# An antibody Fv against DicA

The target was the transcriptional repressor DicA, from Bacillota: MTSSIHERIKYLRKNKLKMTQIEFGKQLGSAGSTVVGWEKGDRTPPDATIKLICKEFNVNYAWLKEGLGEMTSEYTDVLIRRLTEEYNLNELDKKIIESYLQLSKEKREVIKEYLQSIFIDKKDD

The starting Fv, with its heavy (HC) and light (LC) chains each numbered sequentially: VH: EVQLVQSGAEVKKPGSSVKVSCKASGGILRDYVDSWVRQAPGQGLEWMGGIIHVLGTTNYAQKFQGRVTITADESTSTAYMELSSLRSEDTAVYYCARENLLIDDGVIWGQGTLVTVSS VL: NFMLTQPHSVSESPGKTVTISCTRSSGSINSAQLYWYQQRPGSAPTTVIYRGSERPSGVPDRFSGSIDSSSNSASLTISGLKTEDEADYYCQSYRFIKLIIVFGGGTKLTVL

All structures and binding effects here were computed, and would need experiments to confirm them.

## The loops facing target Glu74 to Glu86

The first mutant was LC Phe96Met. The phenylalanine lay against target Leu79 and Arg82, and its backbone hydrogen-bonded to target Glu86. The mutation seemed not to matter for predicted binding, so the starting design remained the running best. Methionine kept the backbone bond and leaned on target Leu83 instead, suggesting that either hydrophobic side chain could serve.

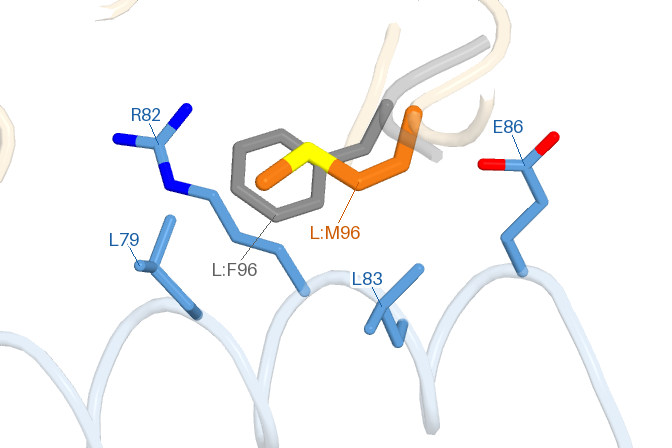
LC Phe96Met, with the old side chain gray, the new one orange, and target Leu79, Arg82, Leu83 and Glu86 blue. Each close-up shows one of several predicted models, with close polar atoms joined by dashes; only those that persist from model to model count as bonds in the text.

Next came HC Arg30Lys, HC Val54Phe and LC Arg95Lys. Both original HC residues rested on target Tyr75, while LC Arg95 formed a salt bridge with target Glu86. The outcome was a predicted gain in binding, and all three mutations entered the running best.

HC Lys30 stayed on target Tyr75, HC Phe54 reached both target Tyr75 and Val78, and LC Lys95 only grazed target Glu86. Nearby, the HC Leu101 backbone gained a hydrogen bond to target Arg81, though some packing elsewhere was lost. Covering more nonpolar surface with a ring may have outweighed losing the salt bridge, but no mutation was tested alone.

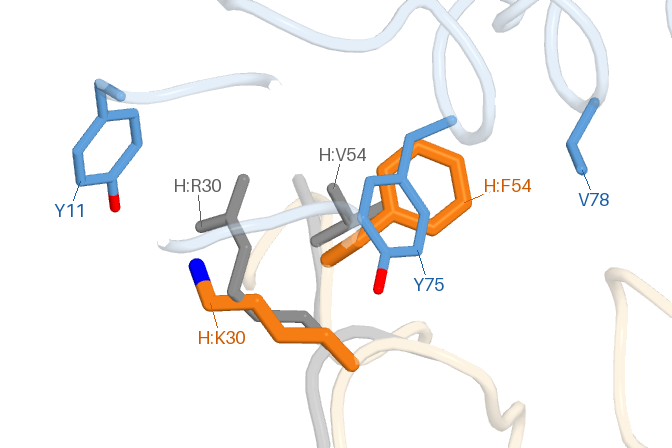
HC Val54Phe and HC Arg30Lys with target Tyr11, Tyr75 and Val78.

HC Asp31Arg, LC Tyr35Lys and LC Arg51Lys were then combined. HC Asp31 hydrogen-bonded to target Tyr75, LC Tyr35 brushed target Arg82, and LC Arg51 paired with target Glu85 while sitting near that same arginine. Set against the running best, predicted affinity came out far behind. The complex could not be modelled reliably, leaving the new contacts unknown. Extra positive charge near target Arg82 was one plausible cause.

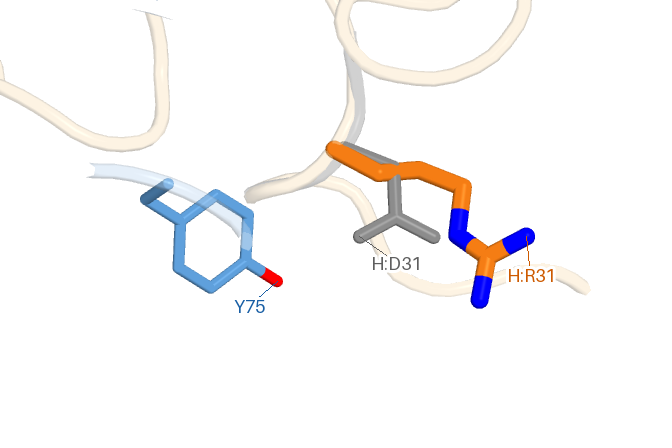
HC Asp31Arg, overlaid on the earlier pose beside target Tyr75.

HC Phe54Met, HC Leu101Glu and HC Leu102Arg changed a hydrophobic cluster. HC Phe54 covered target Tyr75 and Val78, HC Leu101 met target Val78 and Arg81, and HC Leu102 lay against target Glu74 and Tyr75. The computed binding outcome, compared with the running best, was a loss. No dependable pose emerged, but charged groups are costly to bury and may have suited this largely nonpolar patch poorly.

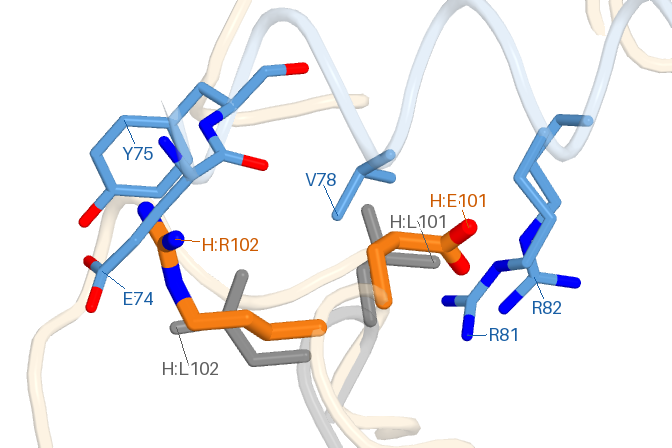
HC Leu102Arg and HC Leu101Glu on the earlier pose, with target Glu74, Tyr75, Val78, Arg81 and Arg82.

Another mutant joined HC Leu29Phe and HC Val33Thr, at positions lacking any consistent target contact, with HC Phe54Val, which removed the ring from target Tyr75 and Val78. These mutations yielded a binder predicted to be looser, and its placement was uncertain. That fitted a useful role for the ring, although the other two mutations could have disturbed the shape of CDR-H1.

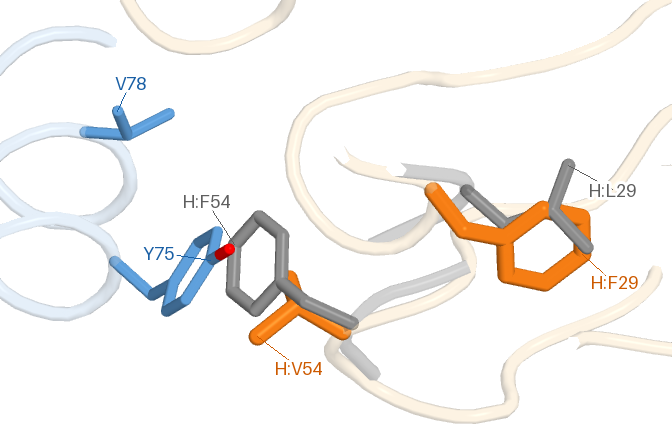
HC Phe54Val and HC Leu29Phe on the earlier pose, with target Tyr75 and Val78.

HC Leu102Asn, LC Tyr35Asp and LC Arg51Gln replaced the leucine on target Glu74 and Tyr75, the tyrosine skimming target Arg82, and the arginine paired with target Glu85. Predicted affinity fell steeply relative to the running best. Without a trustworthy pose, lost hydrophobic packing and a lost salt bridge remained only likely explanations.

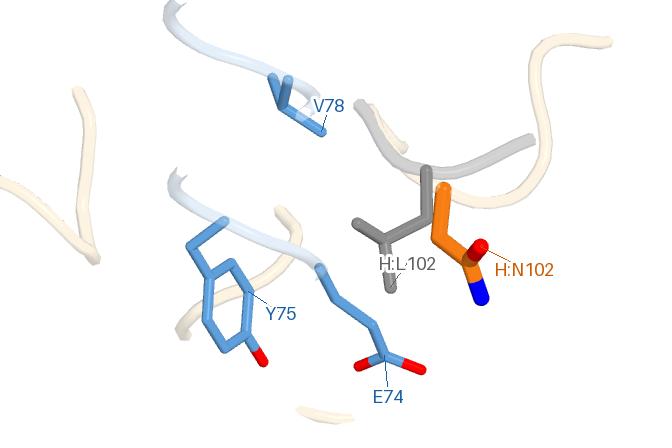
HC Leu102Asn on the earlier pose, near target Glu74, Tyr75 and Val78.

HC Leu101Thr, HC Asp104Trp and LC Gln33Arg followed. The leucine touched target Val78 and Arg81, the aspartate made salt bridges with target Arg81 and Arg82, and the glutamine hydrogen-bonded to target Glu86. Together the mutations seemed to make no real difference to predicted binding, and they were not kept.

HC Thr101 made only glancing contact, and HC Trp104 rested on target Arg82. LC Arg33 formed salt bridges with target Glu85 and Glu86, though close to the like charge of target Arg82, while LC Asn30 and Ala32 let go of target Glu85. Gains and losses may simply have cancelled.

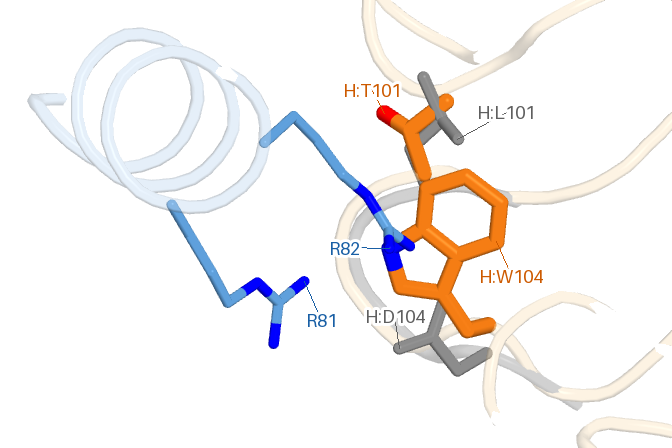
HC Asp104Trp and HC Leu101Thr with target Arg81 and Arg82.

HC Leu102Gln was tried with LC Phe96Trp and LC Ile97Asn. The leucine had contacted target Glu74 and Tyr75, the phenylalanine target Leu79, Arg82 and Glu86, and the isoleucine target Leu83. The outcome was a large predicted loss of binding, with no well-defined pose. Amides were probably poor substitutes for the two aliphatic side chains, and tryptophan may have been too bulky.

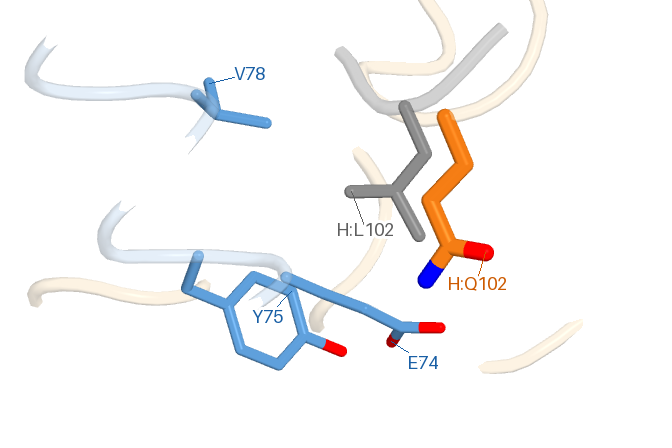
HC Leu102Gln on the earlier pose, beside target Glu74, Tyr75 and Val78.

HC Asp104Arg, LC Arg51His and LC Phe96Ile altered, respectively, the salt-bridge partner of target Arg81 and Arg82, the partner of target Glu85, and the ring on target Leu79 and Arg82. Computed affinity came out well behind the running best, and the mutant could not be placed with confidence. Since HC Asp104 had been replaced in an earlier mutant without net cost, repulsion from the new arginine or a weakened pairing with target Glu85 seemed likelier causes than the missing aspartate alone.

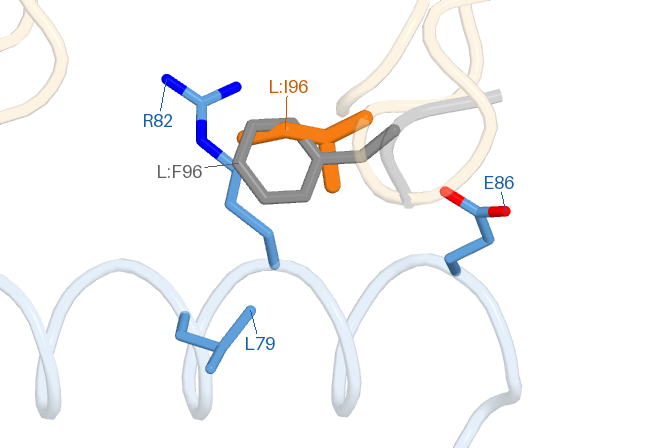
LC Phe96Ile on the earlier pose, with target Leu79, Arg82 and Glu86.

## CDR-H1 and the target's N-terminal helix

HC Ile28Phe changed a residue that had no stable target contact in the running best. The predicted binding outcome was a gain, and this mutant became the running best. The ring settled against target Tyr11, Asn15, Lys16 and Met71. Around it, the HC Gly27 backbone hydrogen-bonded to target Lys18, and framework residue HC Glu74 gained packing and a hydrogen bond with target Tyr11. This single mutation could take the credit, probably because the larger, flat side chain reached a surface that isoleucine held only loosely.

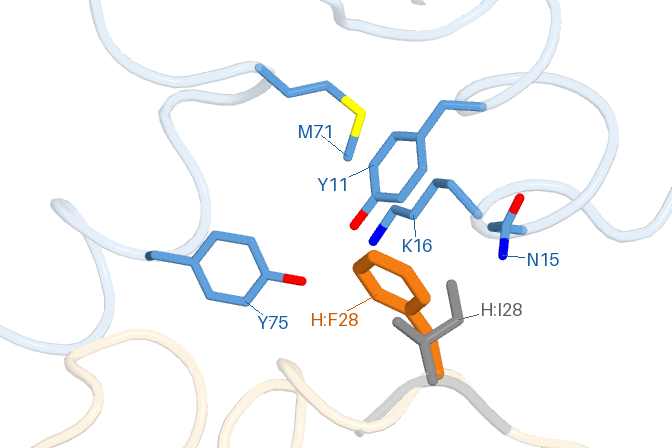
HC Ile28Phe with target Tyr11, Asn15, Lys16, Met71 and Tyr75.

HC Phe28Ser then exchanged that ring, with its contacts to target Tyr11, Asn15, Lys16 and Met71, for a small polar group. It yielded a much looser binder in the prediction. Serine found no lasting contact, the neighbouring hydrogen bonds to target Lys18 and Tyr11 disappeared, and HC Lys30 left target Tyr75. The ring had apparently been steadying its neighbours as well.

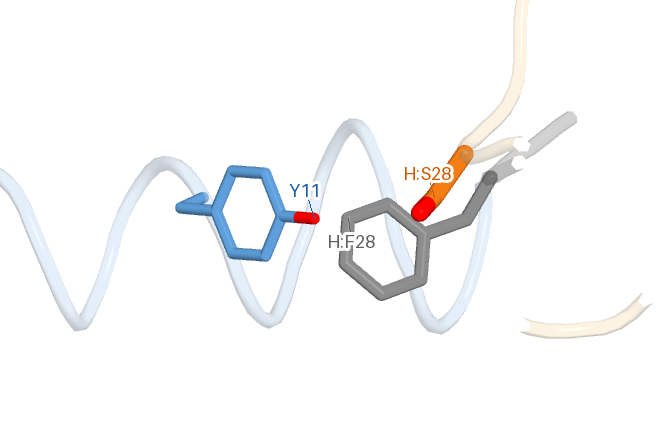
HC Phe28Ser beside target Tyr11.

## Across the heavy-chain loops

HC Gly27Lys, HC Leu55Asn and HC Glu99Lys came together. The glycine's backbone bonded to target Lys18, the leucine at this stage lay on target Leu79, and the glutamate just reached target Arg82. Expected affinity dropped sharply relative to the running best. No reliable structure showed why, but both new lysines could have faced positive target residues, and asparagine would have offered less nonpolar surface.

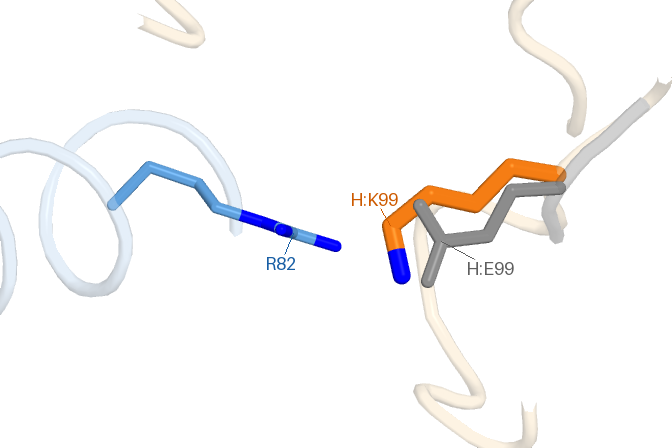
HC Glu99Lys on the earlier pose, near target Arg82.

HC Leu55Ile, HC Leu102Tyr and HC Asp104Glu preserved charge while reshaping the residues on target Leu79, on target Glu74 and Tyr75, and on target Arg81 and Arg82, respectively. The set seemed to hurt predicted binding badly. The pose was unresolved, so contacts could not explain such a large effect, although a poor steric fit was possible.

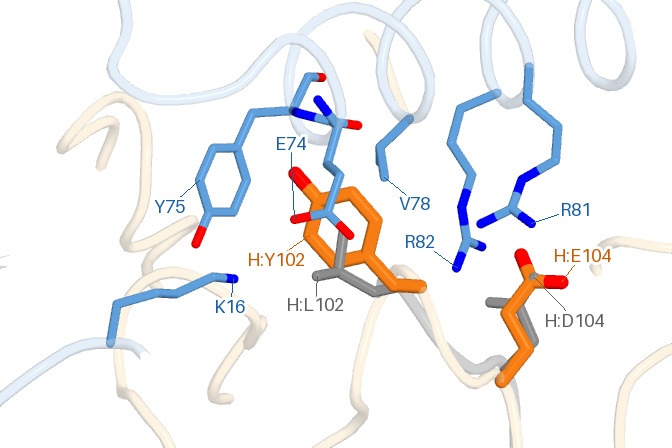
HC Leu102Tyr and HC Asp104Glu on the earlier pose, with target Lys16, Glu74, Tyr75, Val78, Arg81 and Arg82.

In the mutant carrying HC Gly27Gln, HC Gly56Asp and LC Lys98Leu, only HC Gly27 had previously held a steady contact, its backbone bond to target Lys18. The outcome was a gain in computed binding, and all three mutations were carried forward.

HC Asp56 engaged target Lys105 through a salt bridge, packing and a backbone hydrogen bond, while HC Leu55 reached target Leu101. HC Gln27 and LC Leu98 only brushed target Lys18 and Arg82, respectively. HC Gly26 took over the bond to target Lys18, and HC Lys30 hydrogen-bonded to target Tyr11, but some contacts with target Val78 and Arg81 were lost. The new charge pair offered a plausible explanation, though no mutant isolated it.

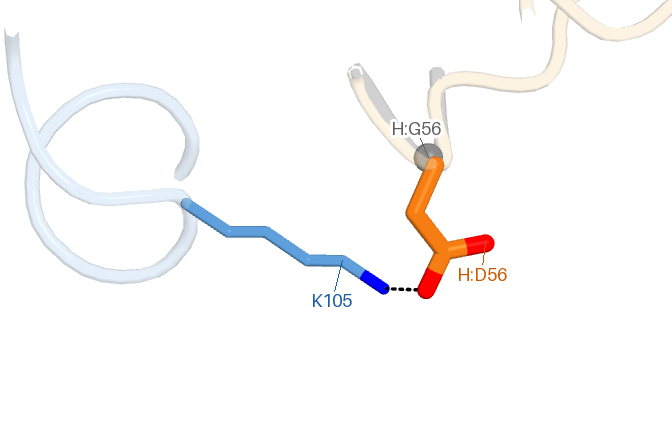
HC Gly56Asp with target Lys105.

## The whole interface

That mutant was the best design overall: VH: EVQLVQSGAEVKKPGSSVKVSCKASGQFLKDYVDSWVRQAPGQGLEWMGGIIHFLDTTNYAQKFQGRVTITADESTSTAYMELSSLRSEDTAVYYCARENLLIDDGVIWGQGTLVTVSS VL: NFMLTQPHSVSESPGKTVTISCTRSSGSINSAQLYWYQQRPGSAPTTVIYRGSERPSGVPDRFSGSIDSSSNSASLTISGLKTEDEADYYCQSYKFILLIIVFGGGTKLTVL

It carried HC Gly27Gln, Ile28Phe, Arg30Lys, Val54Phe and Gly56Asp, plus LC Arg95Lys and Lys98Leu. It was predicted to bind far better than the start, with moderate confidence in the modelled interface.

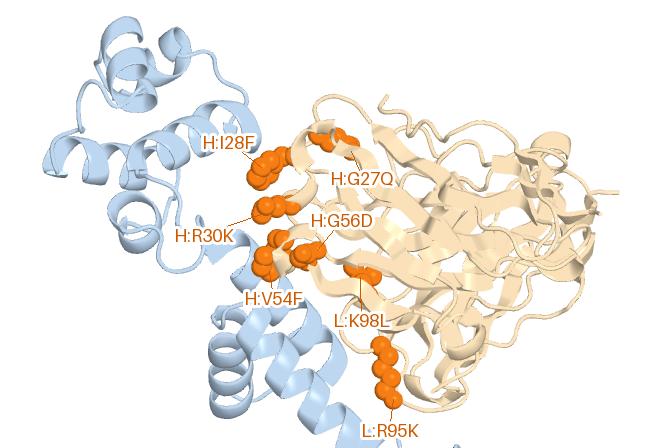
The final complex, with the target pale blue, the binder pale orange and side chains that differ from the start as orange spheres.

The predictions most clearly favored phenylalanine at HC 28, against target Tyr11, Asn15, Lys16 and Met71. On less direct evidence, they favored hydrophobic side chains along target Tyr75 to Tyr87: HC Phe54, HC Leu102, LC Ile97 and LC Phe96, where methionine also served. Complementary charges bordered these, with HC Asp31 at target Lys16, HC Asp56 at target Lys105, HC Glu99 at target Arg82 and LC Arg51 at target Glu85.

The predictions argued against serine at HC 28, and generally against polar replacements along the hydrophobic stretch or added positive charge near target Arg81 and Arg82 without an acidic partner. Every mutant that replaced HC Leu102 or LC Arg51 also fared worse, so the predictions favored keeping both, although neither was ever changed alone.